A tyrosine, the only aromatic residue at this site, lay on a helix of our target, with leucines further along and charged side chains around them. The target was 40S ribosomal protein S12 from Myxobolidae, possibly just one domain of it, and the binder was a 69-residue minibinder.

The target sequence: MEEGSDPSKDLLKRLIISARFFDALSMGINESVRSLETRDAQLCVLAGDCDEANYVALVNGLAKENSVPLYKFPHGQKKLGEMLGLCKMDREGKPRKVIRCSCFVVRNKASDASVADMIKSLVSS

The starting binder: GEEEEEEIEELERRLKKFRFFRRFVRSSIAYKLLRSRRRKILMLKIIKSLAEKVESGEMSDDEAEEILR

This is the structural model for those sequences.
């Protein structure tokens, strides 16, 4: 178990909870690309351990072209999956495995002022 | 350009043997919406990296599909 006094991670956790409440999360490369290309994105988050150059180039290019803030999460894909709640369930309904997630997008549906403030704080840190 | 289109065709040809790729292409609105050939090539190269892991046994086909969801 990691223990963090990492304020950016805590802020991102709160942002994810809020975006989930609004049903505004696009998780994984397919959903994220769709949201970016359709200009339905106000934040893009990329995991810091994503070392696939083509993946990084694709996400950076889409975010820049569509004027979407990009936050590089300083932890890994597994941690990001945990924060997003991406868990496989076994037949007994217990979490078996965390699904790694390299990127996600907060879509414009989360139009609340507190979401916008959290995004601004996150990308300015 | 024509070089980029040839690269897309070659990558798609090499990848179509993988079930997770065929399902991705059939269902992916994002792949269809990619506006530039360069971005399509980047996506196909990401998928190629996953396919290499599936072929080596490092990753299952289902795991690759999940990464592309």
């Amino acid at each position: 178990m990691e223990e963090g006094s990492d304020p950016s991670k805590d802020l991102l956790k709160r942002l994810i909870i809020s975006a989930r409440f609004f049903d505004a999360l696009s998780m994984g490369i397919n959903e994220s690309v769709r949201s970016l290309e359709t200009r339905d994105a106000q934040l893009c988050v990329l995991a810091g351990d994503c070392d696939e150059a083509n993946y990084v180039a694709l996400v950076n290019g889409l975010a820049k072209e569509n004027s979407v803030p990009l936050y590089k999460f300083p932890h890994g894909q597994k941690k990001l999956g945990e924060m997003l709640g991406l868990c496989k369930m076994d037949r007994e309904g217990k979490p078996r495995k965390v699904i790694r997630c390299s990127c996600f997008v907060v879509r414009n549906k989360a139009s609340d002022a507190s979401v916008a403030d959290m995004i601004k704080s996150l990308v300015s840190s | 350009g024509e070089e980029e289109e040839e690269e897309i065709e070659e990558l798609e040809r090499r990848l179509k043997k993988f079930r997770f790729f065929r399902r991705f292409v059939r269902s992916s609105i994002a792949y269809k919406l990619l506006r530039s050939r360069r971005r399509k090539i980047l996506m196909l190269k990401i998928i190629k990296s996953l396919a290499e892991k599936v072929e080596s046994g490092e990753m299952s086909d289902d795991e690759a599909e999940e990464i592309l969801r």

Every structure and every effect here came from computation on the interface, and none from experiment.

That tyrosine was Y55, and its helix also carried N54, L58, L62 and E65. A second target helix presented I29, N30, V33, R34 and E37, while K88, K97, I99 and R100 lay in strands and loops. A script chose the edits, and each design was compared with its parent sequence, the best one up to that point.

We begin with I29V, L42F, E66A and R69D, which together lowered predicted affinity. In the parent, binder I29 had rested on target R34, L42 on target N54, A57 and L58, and E66 on target I99, while the backbone of R69 hydrogen-bonded to target N30 and E31. The edited binder could not be placed reliably, so its contacts were unknown and no single edit could be blamed.

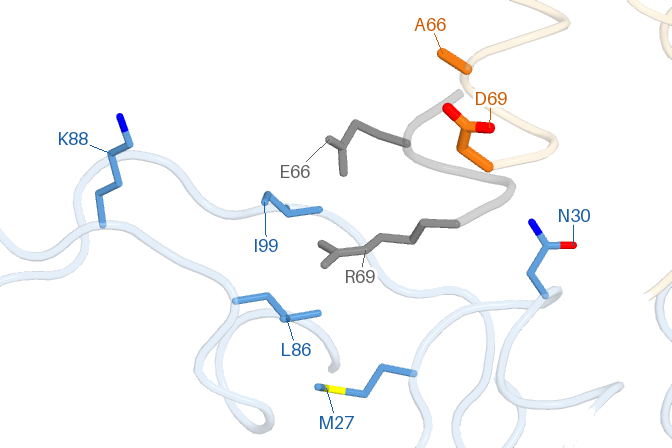
R69D and E66A near target M27, N30, L86, K88 and I99, with old side chains in gray, new ones in orange and target residues in blue. Dashes in these pictures mark polar contacts in a single prediction; a bond that most other predictions lack is treated as absent in the text.

With L34V and K45T, predicted binding was much weaker. Binder L34, in a loop, had lain against target V33 and E37, and K45 against target N54. Both replacements were shorter and branched close to the backbone, so they may have lacked the reach, but the model found no trustworthy pose in which to check.

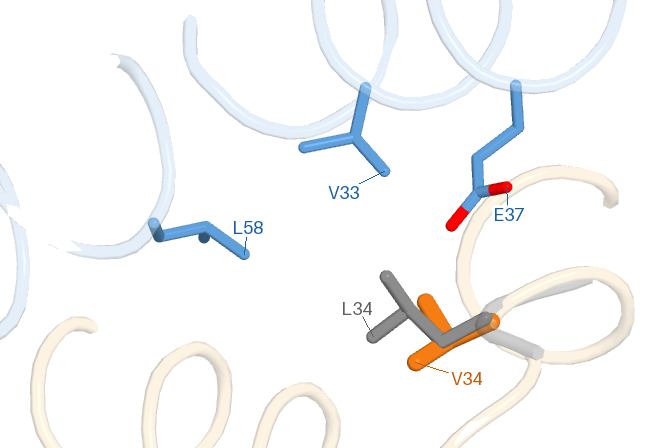
L34V beside target V33, E37 and L58.

R35K left predicted affinity about level. The binder's arginine had formed a salt bridge with target E37 and a hydrogen bond to its backbone, while sitting near the like charge of target R39. Lysine kept only a hydrogen bond from its own backbone to E37. Perhaps lost attraction and eased repulsion cancelled out. The starting sequence remained the parent.

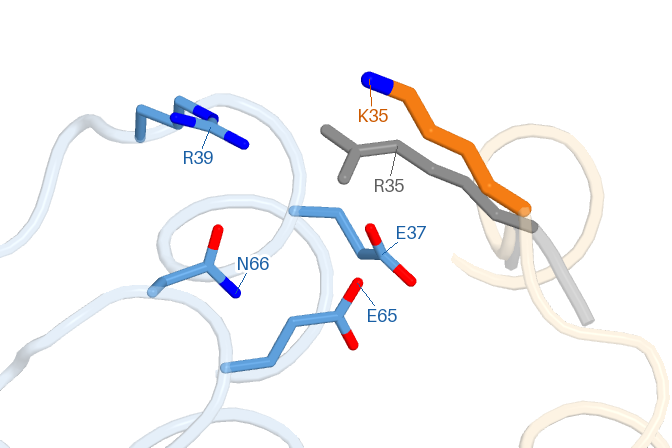
R35K with target E37, R39, E65 and N66.

The predicted effect of S27Y was neutral. Neither serine nor tyrosine at this position in the binder's second helix made lasting contact with the target, so the ring apparently had nothing to lie against. Hydrogen bonds from binder R35 to target E37 and from binder R69 to target E31 disappeared, and the edit was not kept.

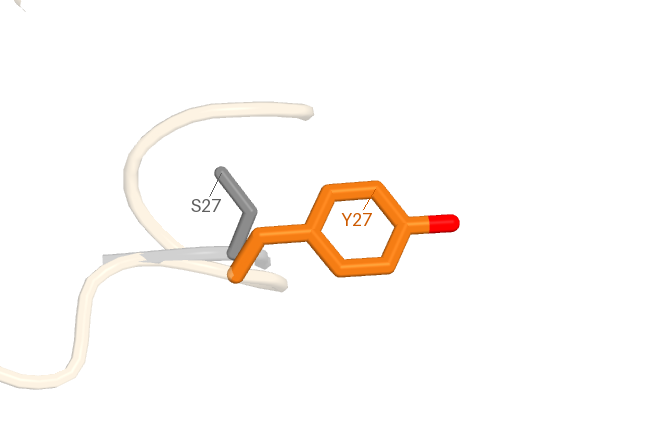
S27Y, with no target residue close enough to draw.

Then came I29V, R35K, D61E and D62E, and predicted affinity rose. Binder E62, one carbon longer than the aspartate, now reached target K88 and formed a salt bridge, whereas position 61 stayed clear of the target. V29 only grazed target R34, and K35 lay against target E37 with a backbone hydrogen bond. The new salt bridge was a plausible source of the gain, though no design isolated it. This became the parent sequence, with all four edits.

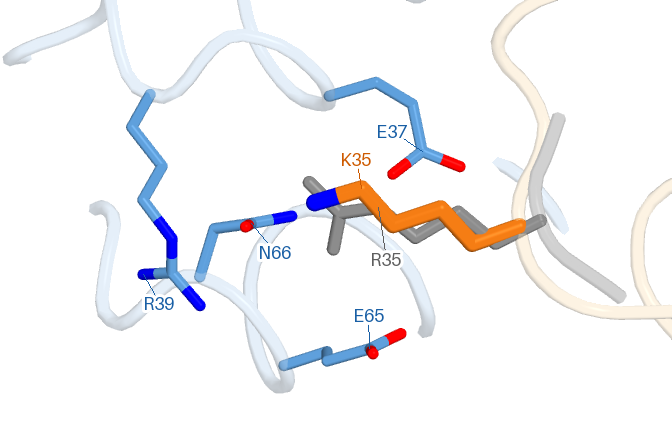
R35K among target E37, R39, E65 and N66.

L34F weakened predicted binding. The binder's leucine had touched target V33 and E37, while the phenylalanine touched V33 and L58. Next door, binder K35 lost its backbone hydrogen bond to E37, and binder E66 lost a salt bridge to target K88. The ring suited the hydrophobic surface chemically, but its shape probably displaced the loop.

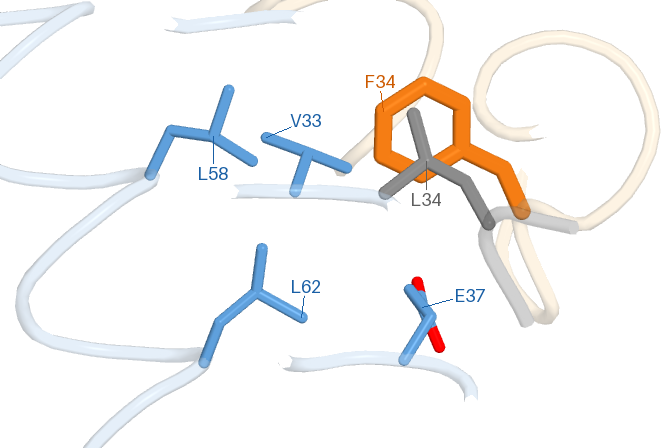
L34F against target V33, E37, L58 and L62.

For I67M, predicted affinity was essentially unchanged. Isoleucine, in the binder's last helix, had brushed target I29 and Y55, and methionine brushed only I29. Binder V29 settled onto target R34, but the methionine itself found little to hold, and the parent stayed as it was.

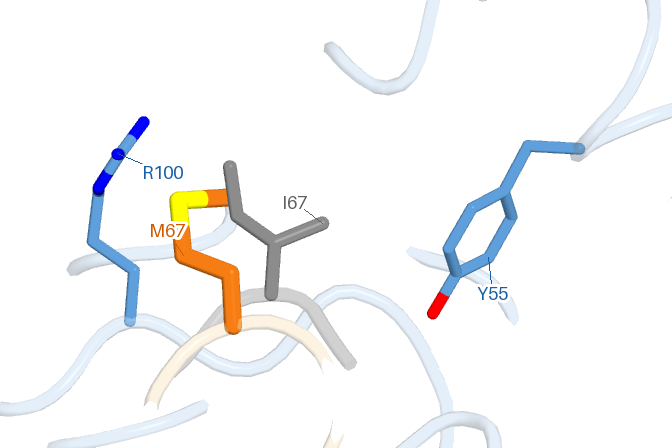
I67M near target Y55 and R100.

L33I also made no real difference to predicted binding. Binder L33 had skimmed target R34, E37 and T38, and isoleucine sat more firmly on R34 and E37. However, binder E62 and E66 lost their salt bridges to target K88, which may have offset the closer fit. The leucine stayed.

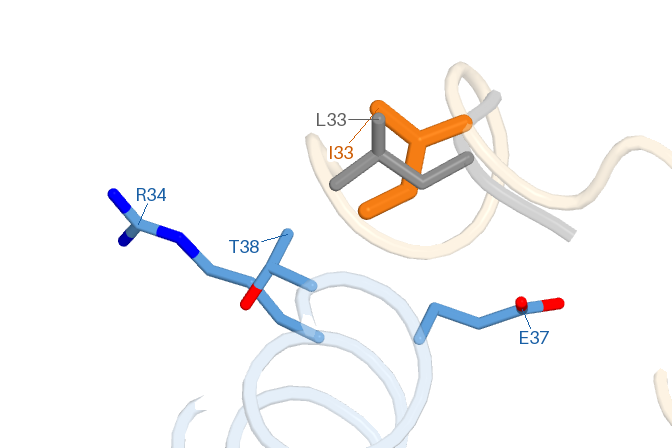
L33I alongside target R34, E37 and T38.

The combination of L33N, L42M, E62D and R69S had a negative predicted effect. It put a polar side chain at binder position 33, altered the leucine lying on target N54, A57 and L58, shortened the glutamate that reached target K88, and removed the arginine that bonded to the backbone of target M27. With no dependable pose, any of these could have been responsible.

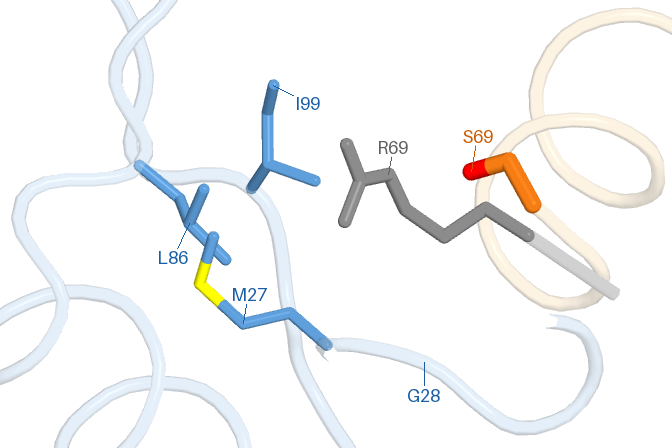
R69S near target M27, G28, L86 and I99.

A51I strengthened predicted binding. Neither residue at this position in the binder's fourth helix touched the target consistently, and binder E66 even lost its salt bridge to target K88, so the contacts did not explain the gain. A larger hydrophobic side chain might have steadied the binder's own fold. A51I was carried into the parent sequence.

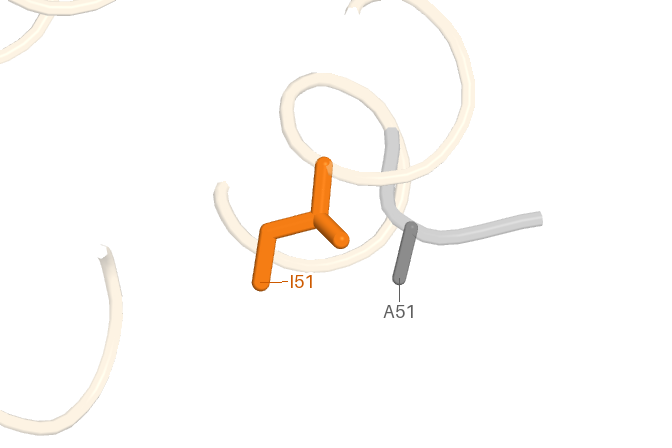
A51I, with no target residue within drawing distance.

After E66V, predicted affinity held steady. The binder's glutamate had leaned on target I99, and valine covered both I99 and L86, hydrophobic partners that suited it. Other packing appeared, including binder I46 on target I29, but binder S28 lost its hydrogen bond to target N30. The position seemed to accept either chemistry, and glutamate was retained.

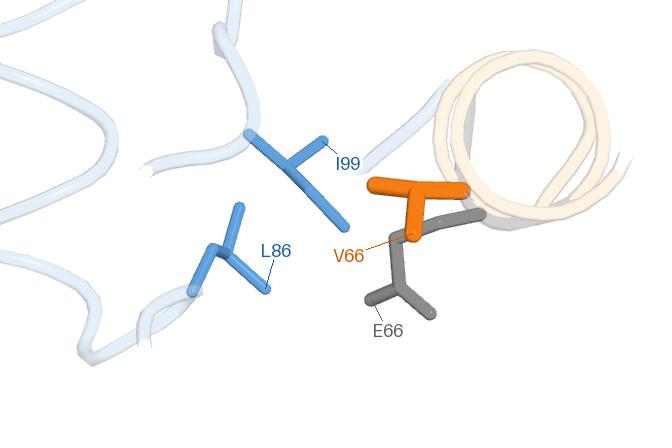
E66V next to target L86 and I99.

A30F sent predicted affinity sharply down. The binder's alanine had nestled against target N30 and V33, yet the far larger phenylalanine made no stable contact at all. Binder S28, L34 and R39 also lost contacts, with target N30, L62 and G61 respectively. The likely reading was that the helices met too closely here to admit a ring, forcing the binder to shift.

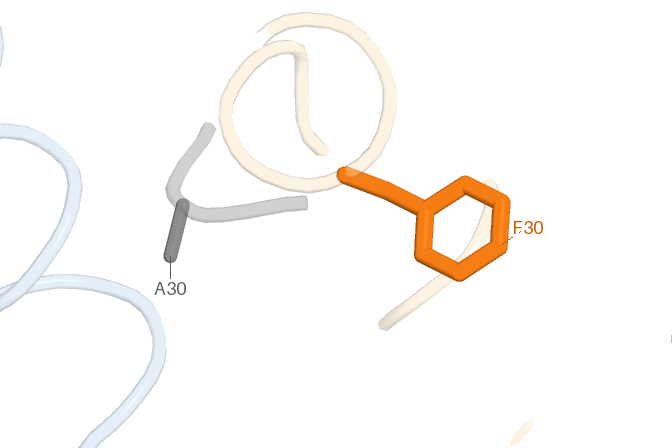
A30F, with the old binder laid onto the new pose and no target residue near enough to draw.

With F18S and I67M together, predicted binding was much stronger. Binder position 18, in a loop, was away from the target before and after. At position 67, a glancing contact with target I29 gave way to methionine lying against target E52 and Y55, where a flexible side chain could suit an aromatic ring. Binder V29, A30 and L50 gained packing on target N30, I29 and E52 respectively, though a few other contacts were lost.

Recall that I67M alone had been neutral in an earlier parent. Its new fit may have depended on F18S or A51I, so we could not credit the methionine alone. Both edits entered the parent sequence.

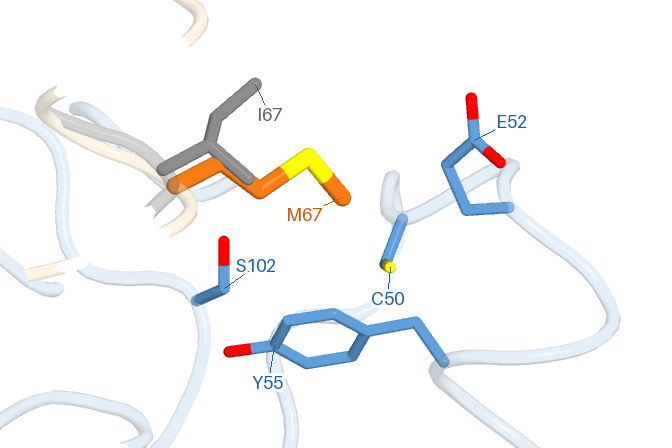
I67M with target C50, E52, Y55 and S102, the old binder laid onto the new pose.

The predicted effect of L33F was strongly negative. Binder L33 had rested on target R34, and phenylalanine added contact with E37, but binder A30 came away from target I29. Since isoleucine had been tolerated here earlier, the ring's bulk may have disturbed the close fit of this helix. Touching more of the target was no guarantee of a better design.

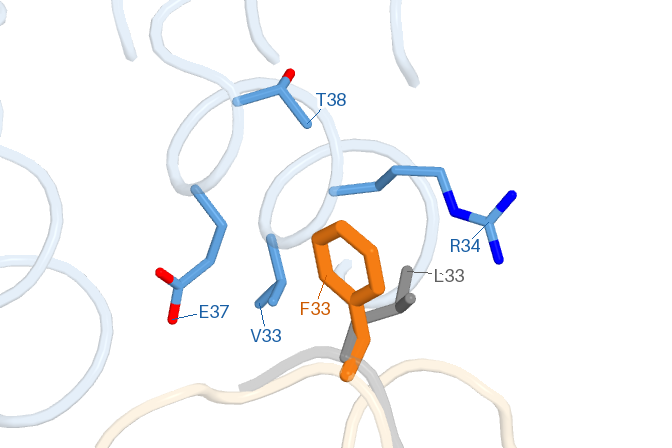
L33F facing target V33, R34, E37 and T38.

Predicted affinity fell with K35R, S49N, M67F and R69Q. Binder R35 regained a salt bridge to target E37, and N49 kept the serine's hydrogen bond to target E52. Q69 made backbone hydrogen bonds with target I29 and N30 but gave up the arginine's packing on I99. F67 held target Y55 and let go of E52, as did binder L50 and K53. That retreat from E52 may have outweighed the gains, although the four edits could not be separated.

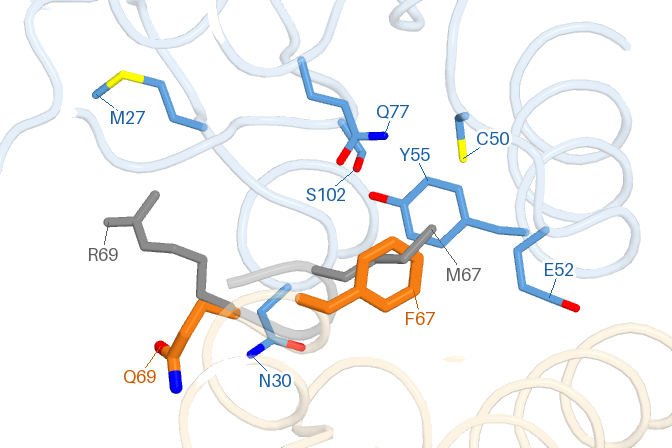
M67F and R69Q with target residues including M27, N30, E52 and Y55.

L34I made predicted binding far weaker. In this parent the binder's leucine spanned target V33 and L58, tying two helices together, while isoleucine reached only L58. Binder K35 also lost its packing on target E37 and its hydrogen bond to that residue's backbone. Leucine and isoleucine are equal in size, so the position of the branch seemed to matter.

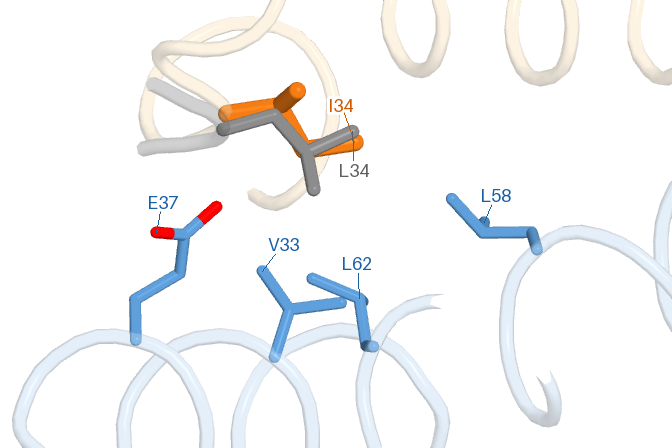
L34I with target V33, E37, L58 and L62.

Pairing L34S with L42F brought a large fall in predicted affinity. Binder S34, small and polar, left target V33 and L58 altogether, while F42 kept the leucine's contacts with target N54, A57 and L58. Binder R39 gained a salt bridge to target E37, but A30, L33 and K35 each lost a contact. The other results at position 34 made the serine a likely culprit, without clearing the phenylalanine.

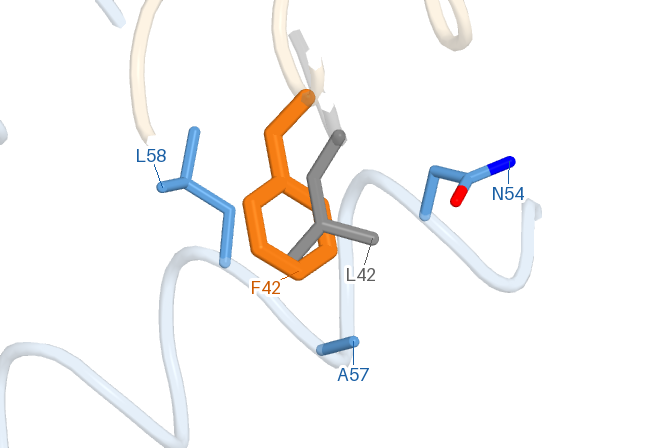
L42F over target N54, A57 and L58.

K35N, R39L, L42F and E62K had a heavily negative predicted effect. Binder N35 still hydrogen-bonded to target E37. L39 kept the packing along target L58, L62 and E65 but could not replace the arginine's salt bridge to E65 or its hydrogen bond to the backbone of target G61. Binder F42 lost touch with target N54, and K62 gave up the glutamate's salt bridges to target K88 and K97. Losing charge pairs in two regions was a reasonable explanation, but the blame remained shared.

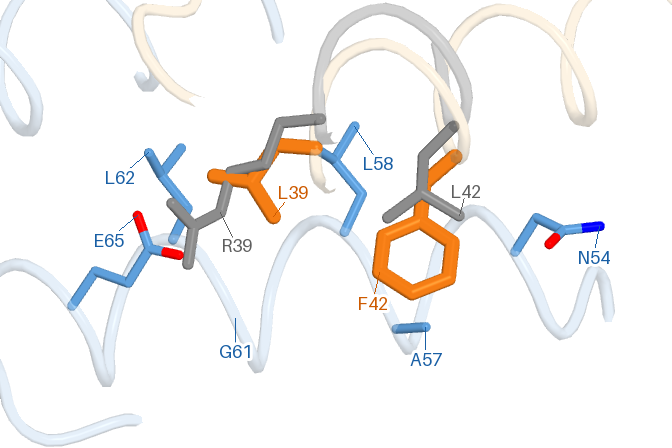
R39L and L42F along target N54, A57, L58, G61, L62 and E65.

The best design overall was therefore the one completed by F18S and I67M, which also carried I29V, R35K, A51I, D61E and D62E. Its predicted binding was far stronger than that of the start, and its interface was modelled with confidence.

Its sequence: GEEEEEEIEELERRLKKSRFFRRFVRSSVAYKLLKSRRRKILMLKIIKSLIEKVESGEMSEEEAEEMLR

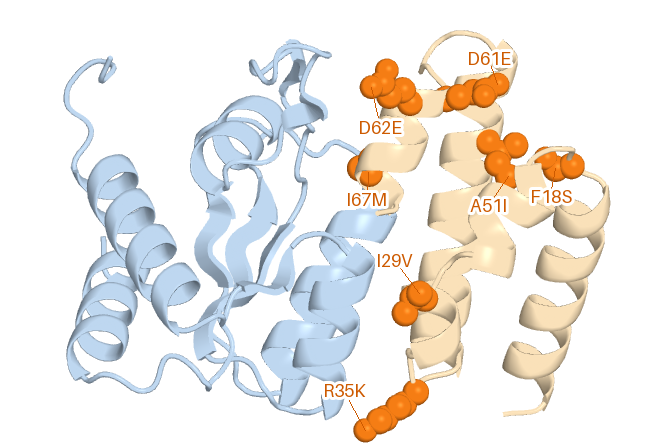
The whole final complex, with the target in pale blue, the binder in pale orange and side chains that differ from the start as orange spheres.

So what did this target want? The predictions favored a closely fitted hydrophobic centre: a small alanine at binder position 30 against target I29, N30 and V33, an aliphatic side chain at 33 on target R34, and specifically leucine at 34 across target V33 and L58. Binder L42 and I46 covered the helix bearing target N54, Y55 and L58, and the best design laid M67 on target E52 and Y55.

Around that centre, the favored design matched polar partners. Binder R39 paired with target E65, S49 and K53 with target E52, and the glutamates at 62, 63 and 66 with target K88, K97 and R100, while the binder's backbone hydrogen-bonded to target N30. These assignments rested mainly on modelled contacts and combined edits. Position 35 accepted lysine or arginine beside target E37, position 66 tolerated valine, and positions away from the interface, such as 51, could still matter.

The predictions argued most clearly against phenylalanine at binder positions 30, 33 and 34, and against any of the tested replacements for L34. Phenylalanine at 42, leucine at 39 and a positive charge at 62 appeared only in combinations with weaker predicted binding, so they deserved caution on less direct evidence.